Engineer: A lone tryptophan, set in a proline-rich loop, marks this site on a MIP18 family-like domain-containing protein from Thermoprotei.

The target sequence is: MDGKEKEELKKKIIAVLETIADPEIGIDVYNLGMIYGIDIIDEKHVKIKMTLTTPFCPLANMLPMMVVDELKRKLGIEADIEIVMEPPWTPLMMTEKGRRIFKERYGYDIVEEYKKAQQG

The starting antibody Fv is: VH: EVQLVQSGAEVKKPGSSVKVSCKASGGTFSFFVISWVRQAPGQGLEWMGGINSLFGTTNYAQKFQGRVTITADESTSTAYMELSSLRSEDTAVYYCARDALFRPKKDDEWLSWGQGTLVTVSS VL: NFMLTQPHSVSESPGKTVTISCTRSSGSIKYQLIYWYQQRPGSAPTTVIYRNYFRASGVPDRFSGSIDSSSNSASLTISGLKTEDEADYYCQSDGDSPVEWVFGGGTKLTVL

This is the structural model for those sequences.
């Protein structure tokens, strides 16, 4: 698999991840910053580093299975999920898109509030 | 630097109510869940309920549903647990615990316990 | 809706190693954050292990936490056992509902 093919596949993987939302926050796992890495092994096999250290997900233990199932269903990919406990998730890990979605849904900027708490 | 200081011991009659306070110092109050846990004499730890001030979520153990009310006052960094219709079986030490929602500034701030409040229910 | 099951008691001699188990009755423990608390008689609980593996501040390195997905259990291991380790030990995880906690039944450790 050449580098251009890997990048195109990675974009498709990200698009699938953007359909999988944390139901408590209502932001997808990619833009929430739960995906710490995507390693394409070959056309049908990927490794995904994922954290479950978000504060509010009663479905957190189900999210890895949802990722595996959706990647298989939509792309025919076998995903191996590596759960990483470090570093623990913080609001600083959100993408700019995730930060904007949060602000639109909840009416405040959780990233700025967290930065203030860390500076005190 | 994280401290949870609870109100003092109480002696109550059956049928009355008790309200225990838990003042949390250190950190940002809304970035923690406050849980209430009790322990009857010679028994294990029993979760009663908790409050998440960030999203305004409260939840109670089914055993206490309808008798327990958990509230918080962010301006004073204080959580409260009120248990009504007290019975002798409610004699216990009542603890608050503080659980961080996000990685705290210091790692020892992840989870902290209050000192406990003895509530004795006797006729 | 699940339980965390601990042995009621364990005992071992000073200098030896003891392991206290915490078995989840349904659903996978693999994605859970397990805490371990120590409670001496007449005292509040104190955190020994946070987030499966990490020792709380001031906890000796002879205490360690582990997860075994195949047995669906967490474990607290205390090596080089000392008489001061005699206490009750509880495991705890998040429950299925928001803000919910679930405790194990507790284990009385006796050092003989």
């Amino acid at each position: 698999m050449d580098g251009k093919e890997k990048e195109e596949l990675k974009k498709k993987i990200i698009a699938v991840l953007e359909t999988i939302a944390d139901p408590e926050i209502g932001i997808d796992v990619y833009n929430l910053g739960m995906i710490y890495g995507i390693d394409i092994i070959d056309e049908k096999h990927v490794k995904i580093k994922m954290t479950l250290t978000t504060p509010f997900c009663p479905l957190a233990n189900m999210l890895p299975m949802m990722v595996v199932d959706e990647l298989k269903r939509k792309l025919g990919i076998e995903a191996d999920i590596e759960i990483v406990m470090e570093p623990p998730w913080t609001p600083l890990m959100m993408t700019e898109k995730g930060r904007r979605i949060f602000k639109e849904r909840y009416g405040y900027d959780i990233v700025e509030e967290y930065k203030k708490a860390q500076q005190g | 630097e994280v401290q949870l200081v609870q109100s003092g011991a109480e002696v109550k009659k059956p049928g009355s109510s008790v309200k225990v306070s838990c003042k949390a110092s250190g950190g940002t109050f809304s970035f923690f869940v406050i849980s209430w846990v009790r322990q009857a004499p010679g028994q294990g730890l029993e979760w009663m309920g908790g409050i998440n001030s960030l999203f305004g979520t409260t939840n109670y153990a089914q055993k206490f549903q309808g008798r327990v009310t958990i509230t918080a006052d962010e301006s004073t960094s204080t959580a409260y647990m009120e248990l009504s219709s007290l019975r002798s079986e409610d004699t216990a030490v009542y603890y608050c615990a503080r659980d961080a929602l996000f990685r705290p500034k210091k790692d020892d701030e992840w989870l902290s316990w209050g000192q406990g409040t003895l509530v004795t229910v006797s006729s | 809706n699940f339980m965390l099951t601990q042995p009621h008691s364990v005992s071992e001699s000073p200098g030896k190693t003891v392991t206290i188990s915490c078995t989840r009755s349904s659903g996978s423990i693999k994605y859970q954050l397990i805490y371990w608390y120590q409670q001496r008689p007449g005292s509040a609980p104190t955190t020994v292990i946070y987030r499966n593996y990490f020792r709380a501040s001031g906890v000796p390195d002879r205490f360690s936490g582990s997860i075994d997905s195949s047995s669906n259990s967490a474990s607290l291991t205390i090596s080089g056992l000392k008489t001061e380790d005699e206490a009750d030990y509880y495991c705890q995880s998040d429950g299925d509902s928001p803000v919910e906690w679930v405790f194990g039944g507790g284990t009385k450790l006796t050092v003989l």

Analyst: That is target Trp89, which meets heavy Phe102. I call binder residues heavy or light, numbered sequentially along each chain; all others are the target's. Every structure and binding change here is computed, not measured.

Engineer: Hypothetically, would heavy Phe55Leu with heavy Pro104Val make binding worse or better?

Analyst: Better, by prediction, so this mutant becomes the baseline. In CDR-H3, the proline only grazes target Gln118, whereas valine rests against Tyr114, Ala117 and Gln118 and makes a backbone hydrogen bond to Gln118. Removing proline's ring may let the loop settle against this helix. Heavy Leu55 keeps target Phe56 and adds Tyr106, so either replacement could contribute.

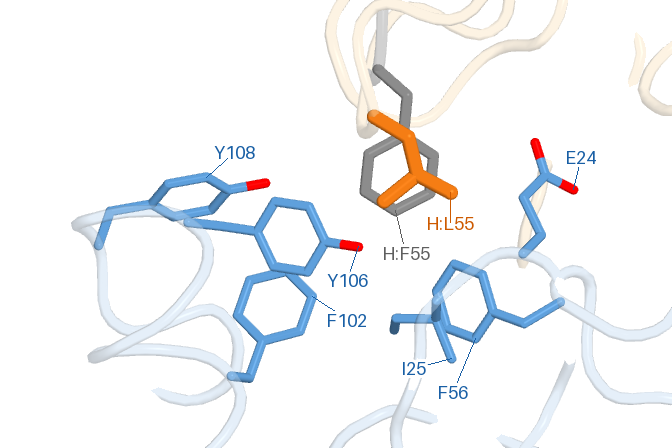
Heavy Phe55Leu near target Phe56 and Tyr106, with the old side chain gray, the new one orange and target residues blue. In every panel, a dashed line is a polar contact in that particular model; a bond that most other predictions lack is treated as absent in the text.

Engineer: How would heavy Leu54Phe with light Asp96Trp change engagement?

Analyst: Predicted engagement is essentially unchanged, and the baseline stays. The CDR-L3 tryptophan covers target Pro58, Leu59 and Met62, where aspartate hardly reaches Leu59. In CDR-H2, however, heavy position 54 trades target Phe56, Tyr108 and Ile110 for target Phe102. Gains and losses may cancel.

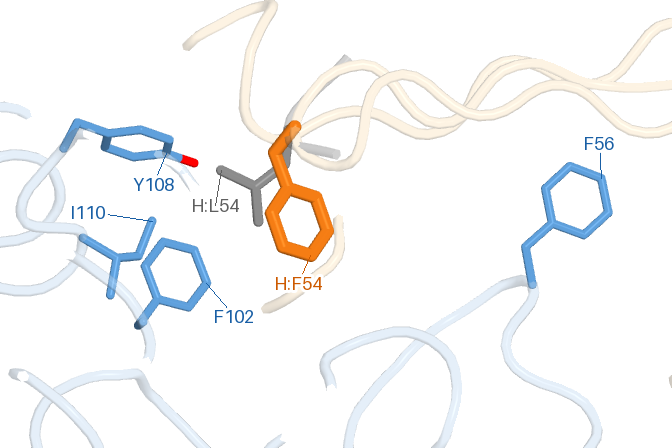
Heavy Leu54Phe among target Phe56, Phe102, Tyr108 and Ile110.

Engineer: Is heavy Ser30Arg with light Lys30Arg predicted to improve on the baseline?

Analyst: Yes, an improvement, and both carry forward. Neither original residue holds a steady contact. Heavy Arg30 lies against target Tyr108, while light Arg30 just brushes Ile81. Arginine's reach plausibly helps, though the two effects cannot be separated.

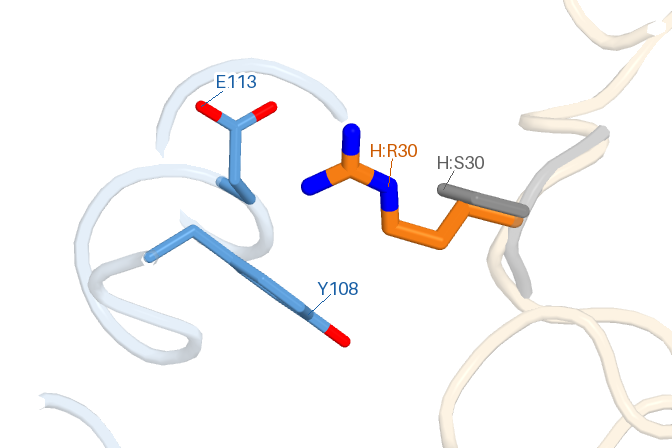
Heavy Ser30Arg beside target Tyr108 and Glu113.

Engineer: What verdict would you give heavy Arg30Lys with light Arg30Met?

Analyst: Neutral; modelled binding is flat, so both arginines stay. Lysine preserves the contact with target Tyr108, suggesting that another long, positive side chain can serve there. Methionine gives up only a glancing touch on Ile81.

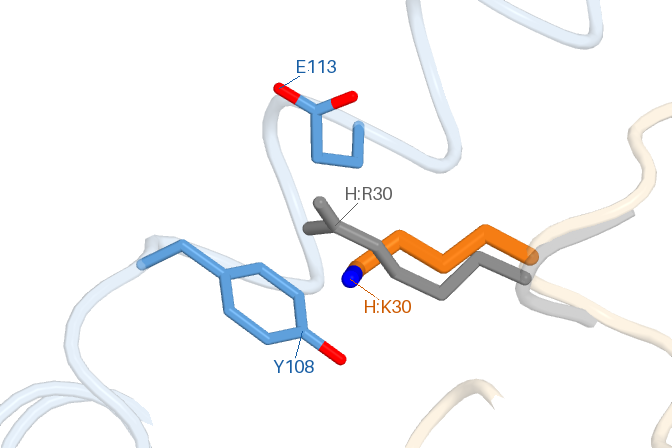
Heavy Arg30Lys beside target Tyr108 and Glu113.

Engineer: Say whether combining heavy Asp99Glu, heavy Arg103Gln and light Ser28Lys raises binding.

Analyst: It does in the prediction, giving a new baseline. Glutamate, one carbon longer, reaches target Pro55, which aspartate does not. Light position 28 moves from skimming Asn61 to lying against Met65. Heavy position 103 keeps its backbone hydrogen bond to Tyr114, which needs no particular side chain. Light Arg30 also gains a hydrogen bond to the Ile81 backbone. No single replacement can take the credit.

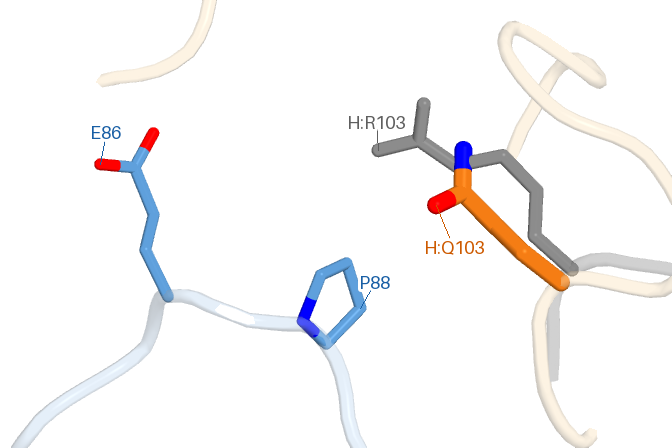
Heavy Arg103Gln with target Glu86 and Pro88.

Engineer: Is the effect of heavy Phe102Tyr with light Leu33Tyr on affinity positive, negative or null?

Analyst: Negative, and the predicted drop is large, so neither is kept. Heavy Tyr102 retains target Trp89, Pro91 and Tyr114 but loses Phe56. Light Tyr33 keeps leucine's partners and hydrogen-bonds to the Leu52 backbone, while light Arg51 loses its own bond there. Heavy Phe31 also leaves Tyr114 and Ala117. A hydroxyl may suit the hydrophobic pocket poorly, or the bulkier light-chain residue may displace its neighbours.

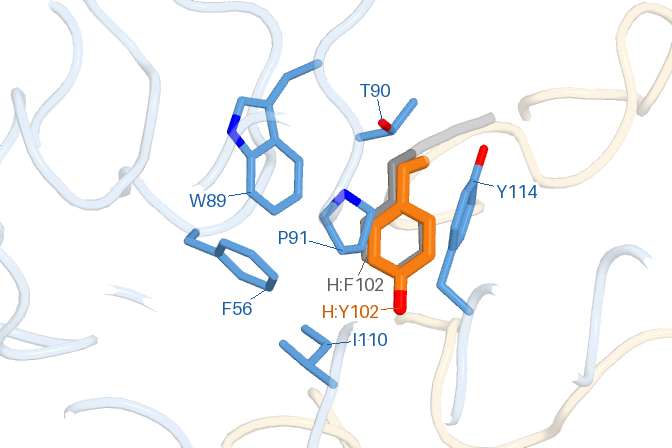
Heavy Phe102Tyr among target Phe56, Trp89, Pro91 and Tyr114.

Engineer: Would heavy Thr28Ile with heavy Glu99Tyr bind worse or better?

Analyst: Worse, as modelled, and the baseline stands. Isoleucine sits more firmly on target Ala117 than threonine does, but heavy Phe31 loses that contact. Tyrosine gives up Pro55 without finding another partner, and light Arg51 again loses its Leu52 bond. The ring may fit poorly where glutamate sits.

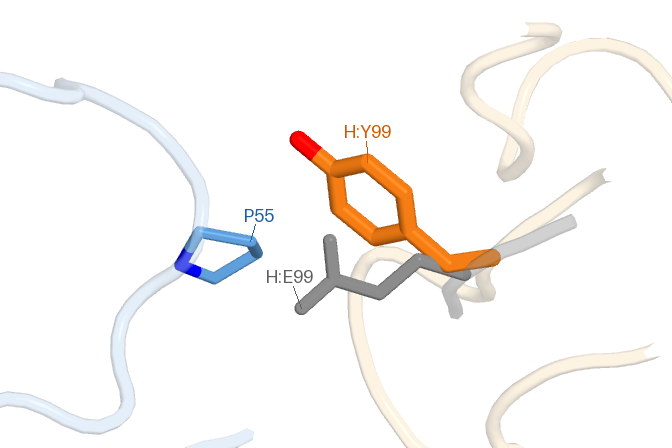
Heavy Glu99Tyr with target Pro55.

Engineer: How would heavy Glu99Ile, heavy Val104Trp and light Pro98Arg change engagement?

Analyst: They weaken predicted engagement and are dropped. All three positions slip from packing to marginal contact: isoleucine at target Pro55, tryptophan at Tyr114 and Gln118, and arginine at Glu24 and Pro58. Valine's backbone hydrogen bonds vanish too. Tryptophan may be too bulky beside the helix, but its effect is not isolated.

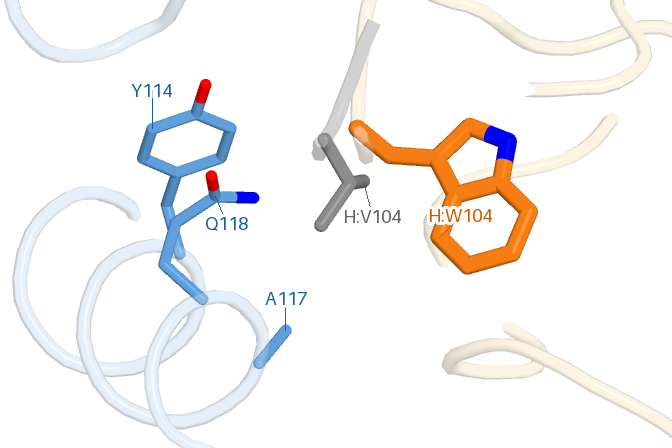
Heavy Val104Trp near target Tyr114, Ala117 and Gln118.

Engineer: Is heavy Asn52Asp with heavy Glu99Arg expected to beat the baseline?

Analyst: No, a predicted step backward, so the baseline holds. Asparagine's faint touch and glutamate's packing on target Pro55 both disappear, and light Leu33 and light Arg51 let go of Leu52. The altered charges may rearrange the loops around this stretch.

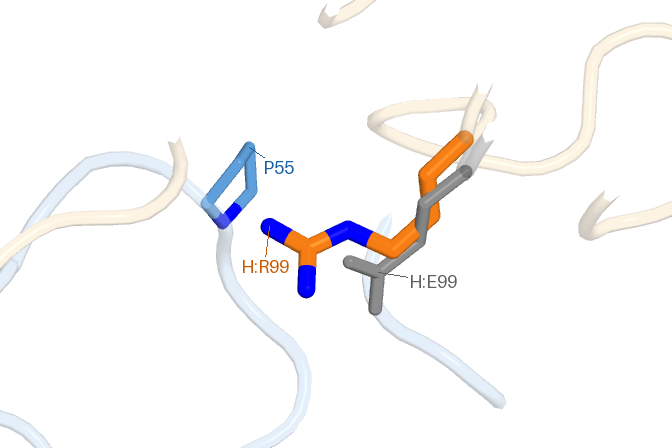
Heavy Glu99Arg with target Pro55.

Engineer: What is your verdict on light Tyr31Met with light Leu33Val?

Analyst: Unfavourable; computed binding goes down, and both are discarded. In CDR-L1, methionine keeps target Pro64 and Met65 but exchanges Ile83 for Asn61. The shorter valine holds Met85 but no longer reaches Leu52. Together they probably cover this hydrophobic patch less completely.

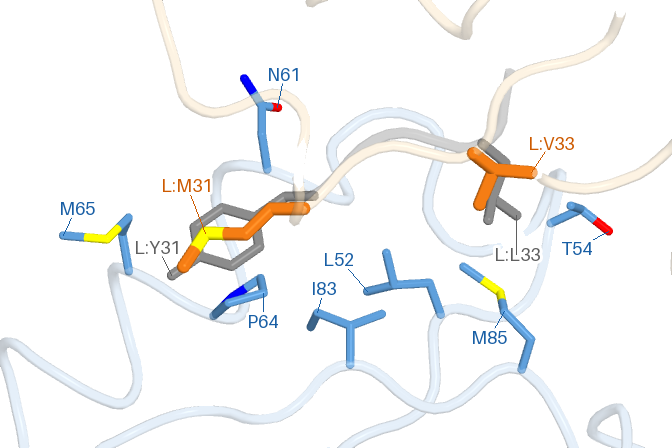
Light Tyr31Met and Leu33Val among target Leu52, Asn61, Pro64, Met65, Ile83 and Met85.

Engineer: Say whether heavy Glu99Ala, light Arg51Phe and light Gly95Ser raise binding.

Analyst: They don't; they lower predicted binding, so none is retained. Alanine falls short of target Pro55. In CDR-L2, phenylalanine meets Met85 but cannot supply arginine's hydrogen bonds to the Leu52 and Thr54 backbone. Serine adds only a slight touch on Asn61, apparently too little to compensate.

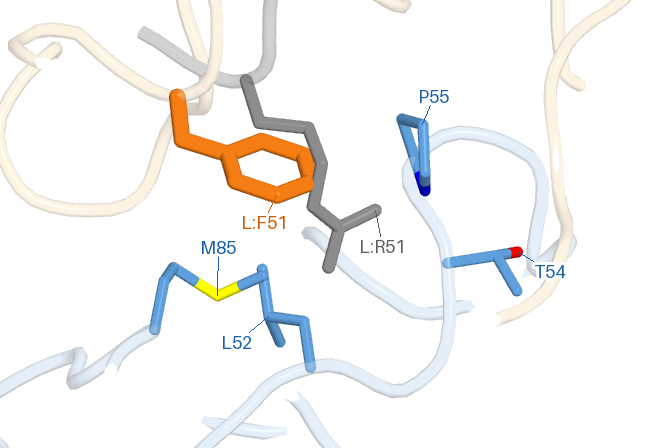
Light Arg51Phe near target Leu52, Thr54, Pro55 and Met85.

Engineer: Is the effect of heavy Thr28Val with light Gln32Ser positive, negative or null?

Analyst: Null for predicted affinity, leaving the baseline in place. Valine firms up threonine's weak contact with target Ala117. Serine loses glutamine's packing against Asn61 but preserves the hydrogen bond. The changes may be individually minor or may offset each other.

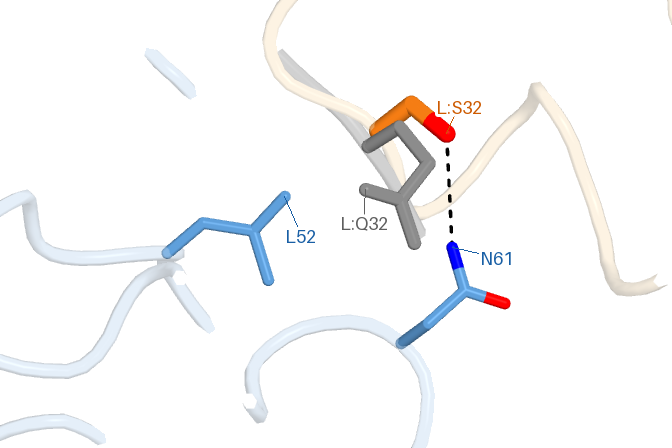
Light Gln32Ser near target Leu52 and Asn61.

Engineer: Would heavy Leu101Ile with heavy Val104Gly make binding worse or better?

Analyst: Neither, by prediction, so the baseline remains. Isoleucine keeps target Phe56 but loses Pro55. Glycine surrenders valine's packing and hydrogen bonds along the helix and scarcely reaches Pro88. New contacts arise elsewhere, with target Phe102, Met62 and Pro58, but they do not clearly explain why so much loss is tolerated.

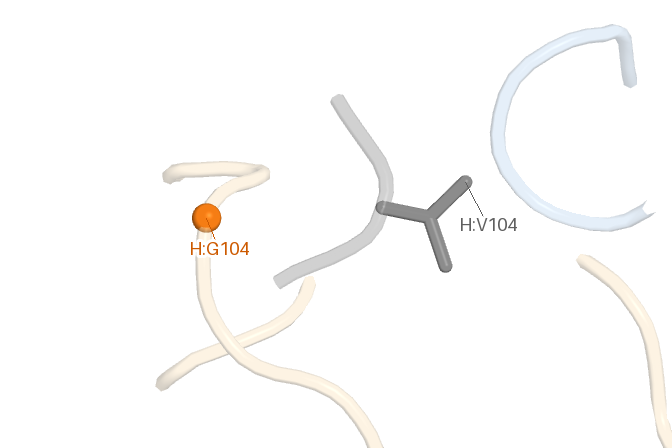
Heavy Val104Gly, with the old binder laid onto the new pose and no target residue close enough to draw.

Engineer: How would heavy Arg30Ile, heavy Leu55Tyr and light Gly95Ser change engagement?

Analyst: They weaken it in the model and are not kept. In this baseline heavy Arg30 forms a salt bridge with target Glu113; isoleucine touches Tyr108 but has no charge to offer. Tyrosine meets Ile25 and Tyr106 just as leucine does, and light position 95 stays out of contact. Light Pro98 also loses Glu24 and Pro58, so the missing salt bridge is only one plausible cause.

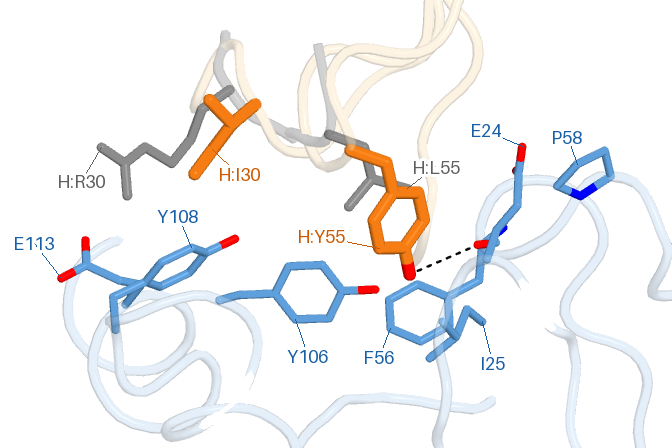
Heavy Leu55Tyr and Arg30Ile with target Ile25, Tyr106, Tyr108 and Glu113.

Engineer: Which design comes out best overall?

Analyst: The one carrying heavy Ser30Arg, Phe55Leu, Asp99Glu, Arg103Gln and Pro104Val, plus light Ser28Lys and Lys30Arg. It is predicted to bind far better than the start, with a confidently modelled interface.

Its sequence is: VH: EVQLVQSGAEVKKPGSSVKVSCKASGGTFRFFVISWVRQAPGQGLEWMGGINSLLGTTNYAQKFQGRVTITADESTSTAYMELSSLRSEDTAVYYCAREALFQVKKDDEWLSWGQGTLVTVSS VL: NFMLTQPHSVSESPGKTVTISCTRSSGKIRYQLIYWYQQRPGSAPTTVIYRNYFRASGVPDRFSGSIDSSSNSASLTISGLKTEDEADYYCQSDGDSPVEWVFGGGTKLTVL

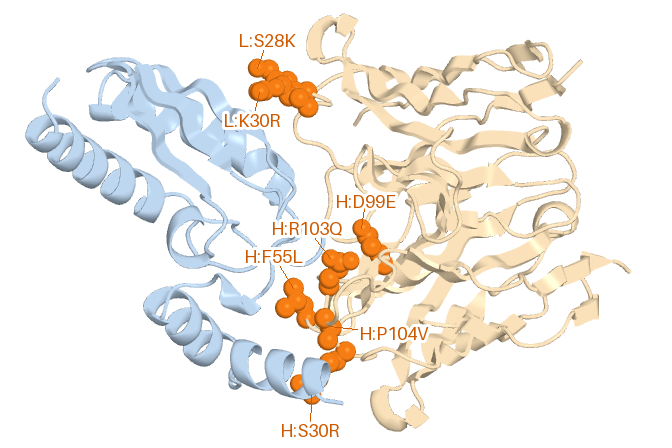
The whole final complex, with the target pale blue, the binder pale orange and side chains that differ from the start as orange spheres.

Engineer: What does this target want from a binder?

Analyst: The predictions favour hydrophobic coverage supported by polar anchors. Heavy Phe102 sits among target Phe56, Trp89, Pro91 and Tyr114, with heavy Phe31 along the adjacent helix and leucines at heavy 54 and 55. Light Tyr31 and light Leu33 cover the patch around Leu52, Ile83 and Met85.

For anchors, they favour light Arg51 donating hydrogen bonds to the target backbone, a long positive residue at heavy 30 near Tyr108 and Glu113, and glutamate at heavy 99 against Pro55. Every mutant replacing that glutamate fares worse, though always alongside other replacements. Valine suits heavy 104, yet a mutant with glycine there holds level.

They argue against paired tyrosines at heavy 102 and light 33, trimming the CDR-L1 hydrophobic residues, great bulk at heavy 104, and disturbing light Arg51's bond to Leu52. Since every mutant combines replacements, each of these preferences remains an inference.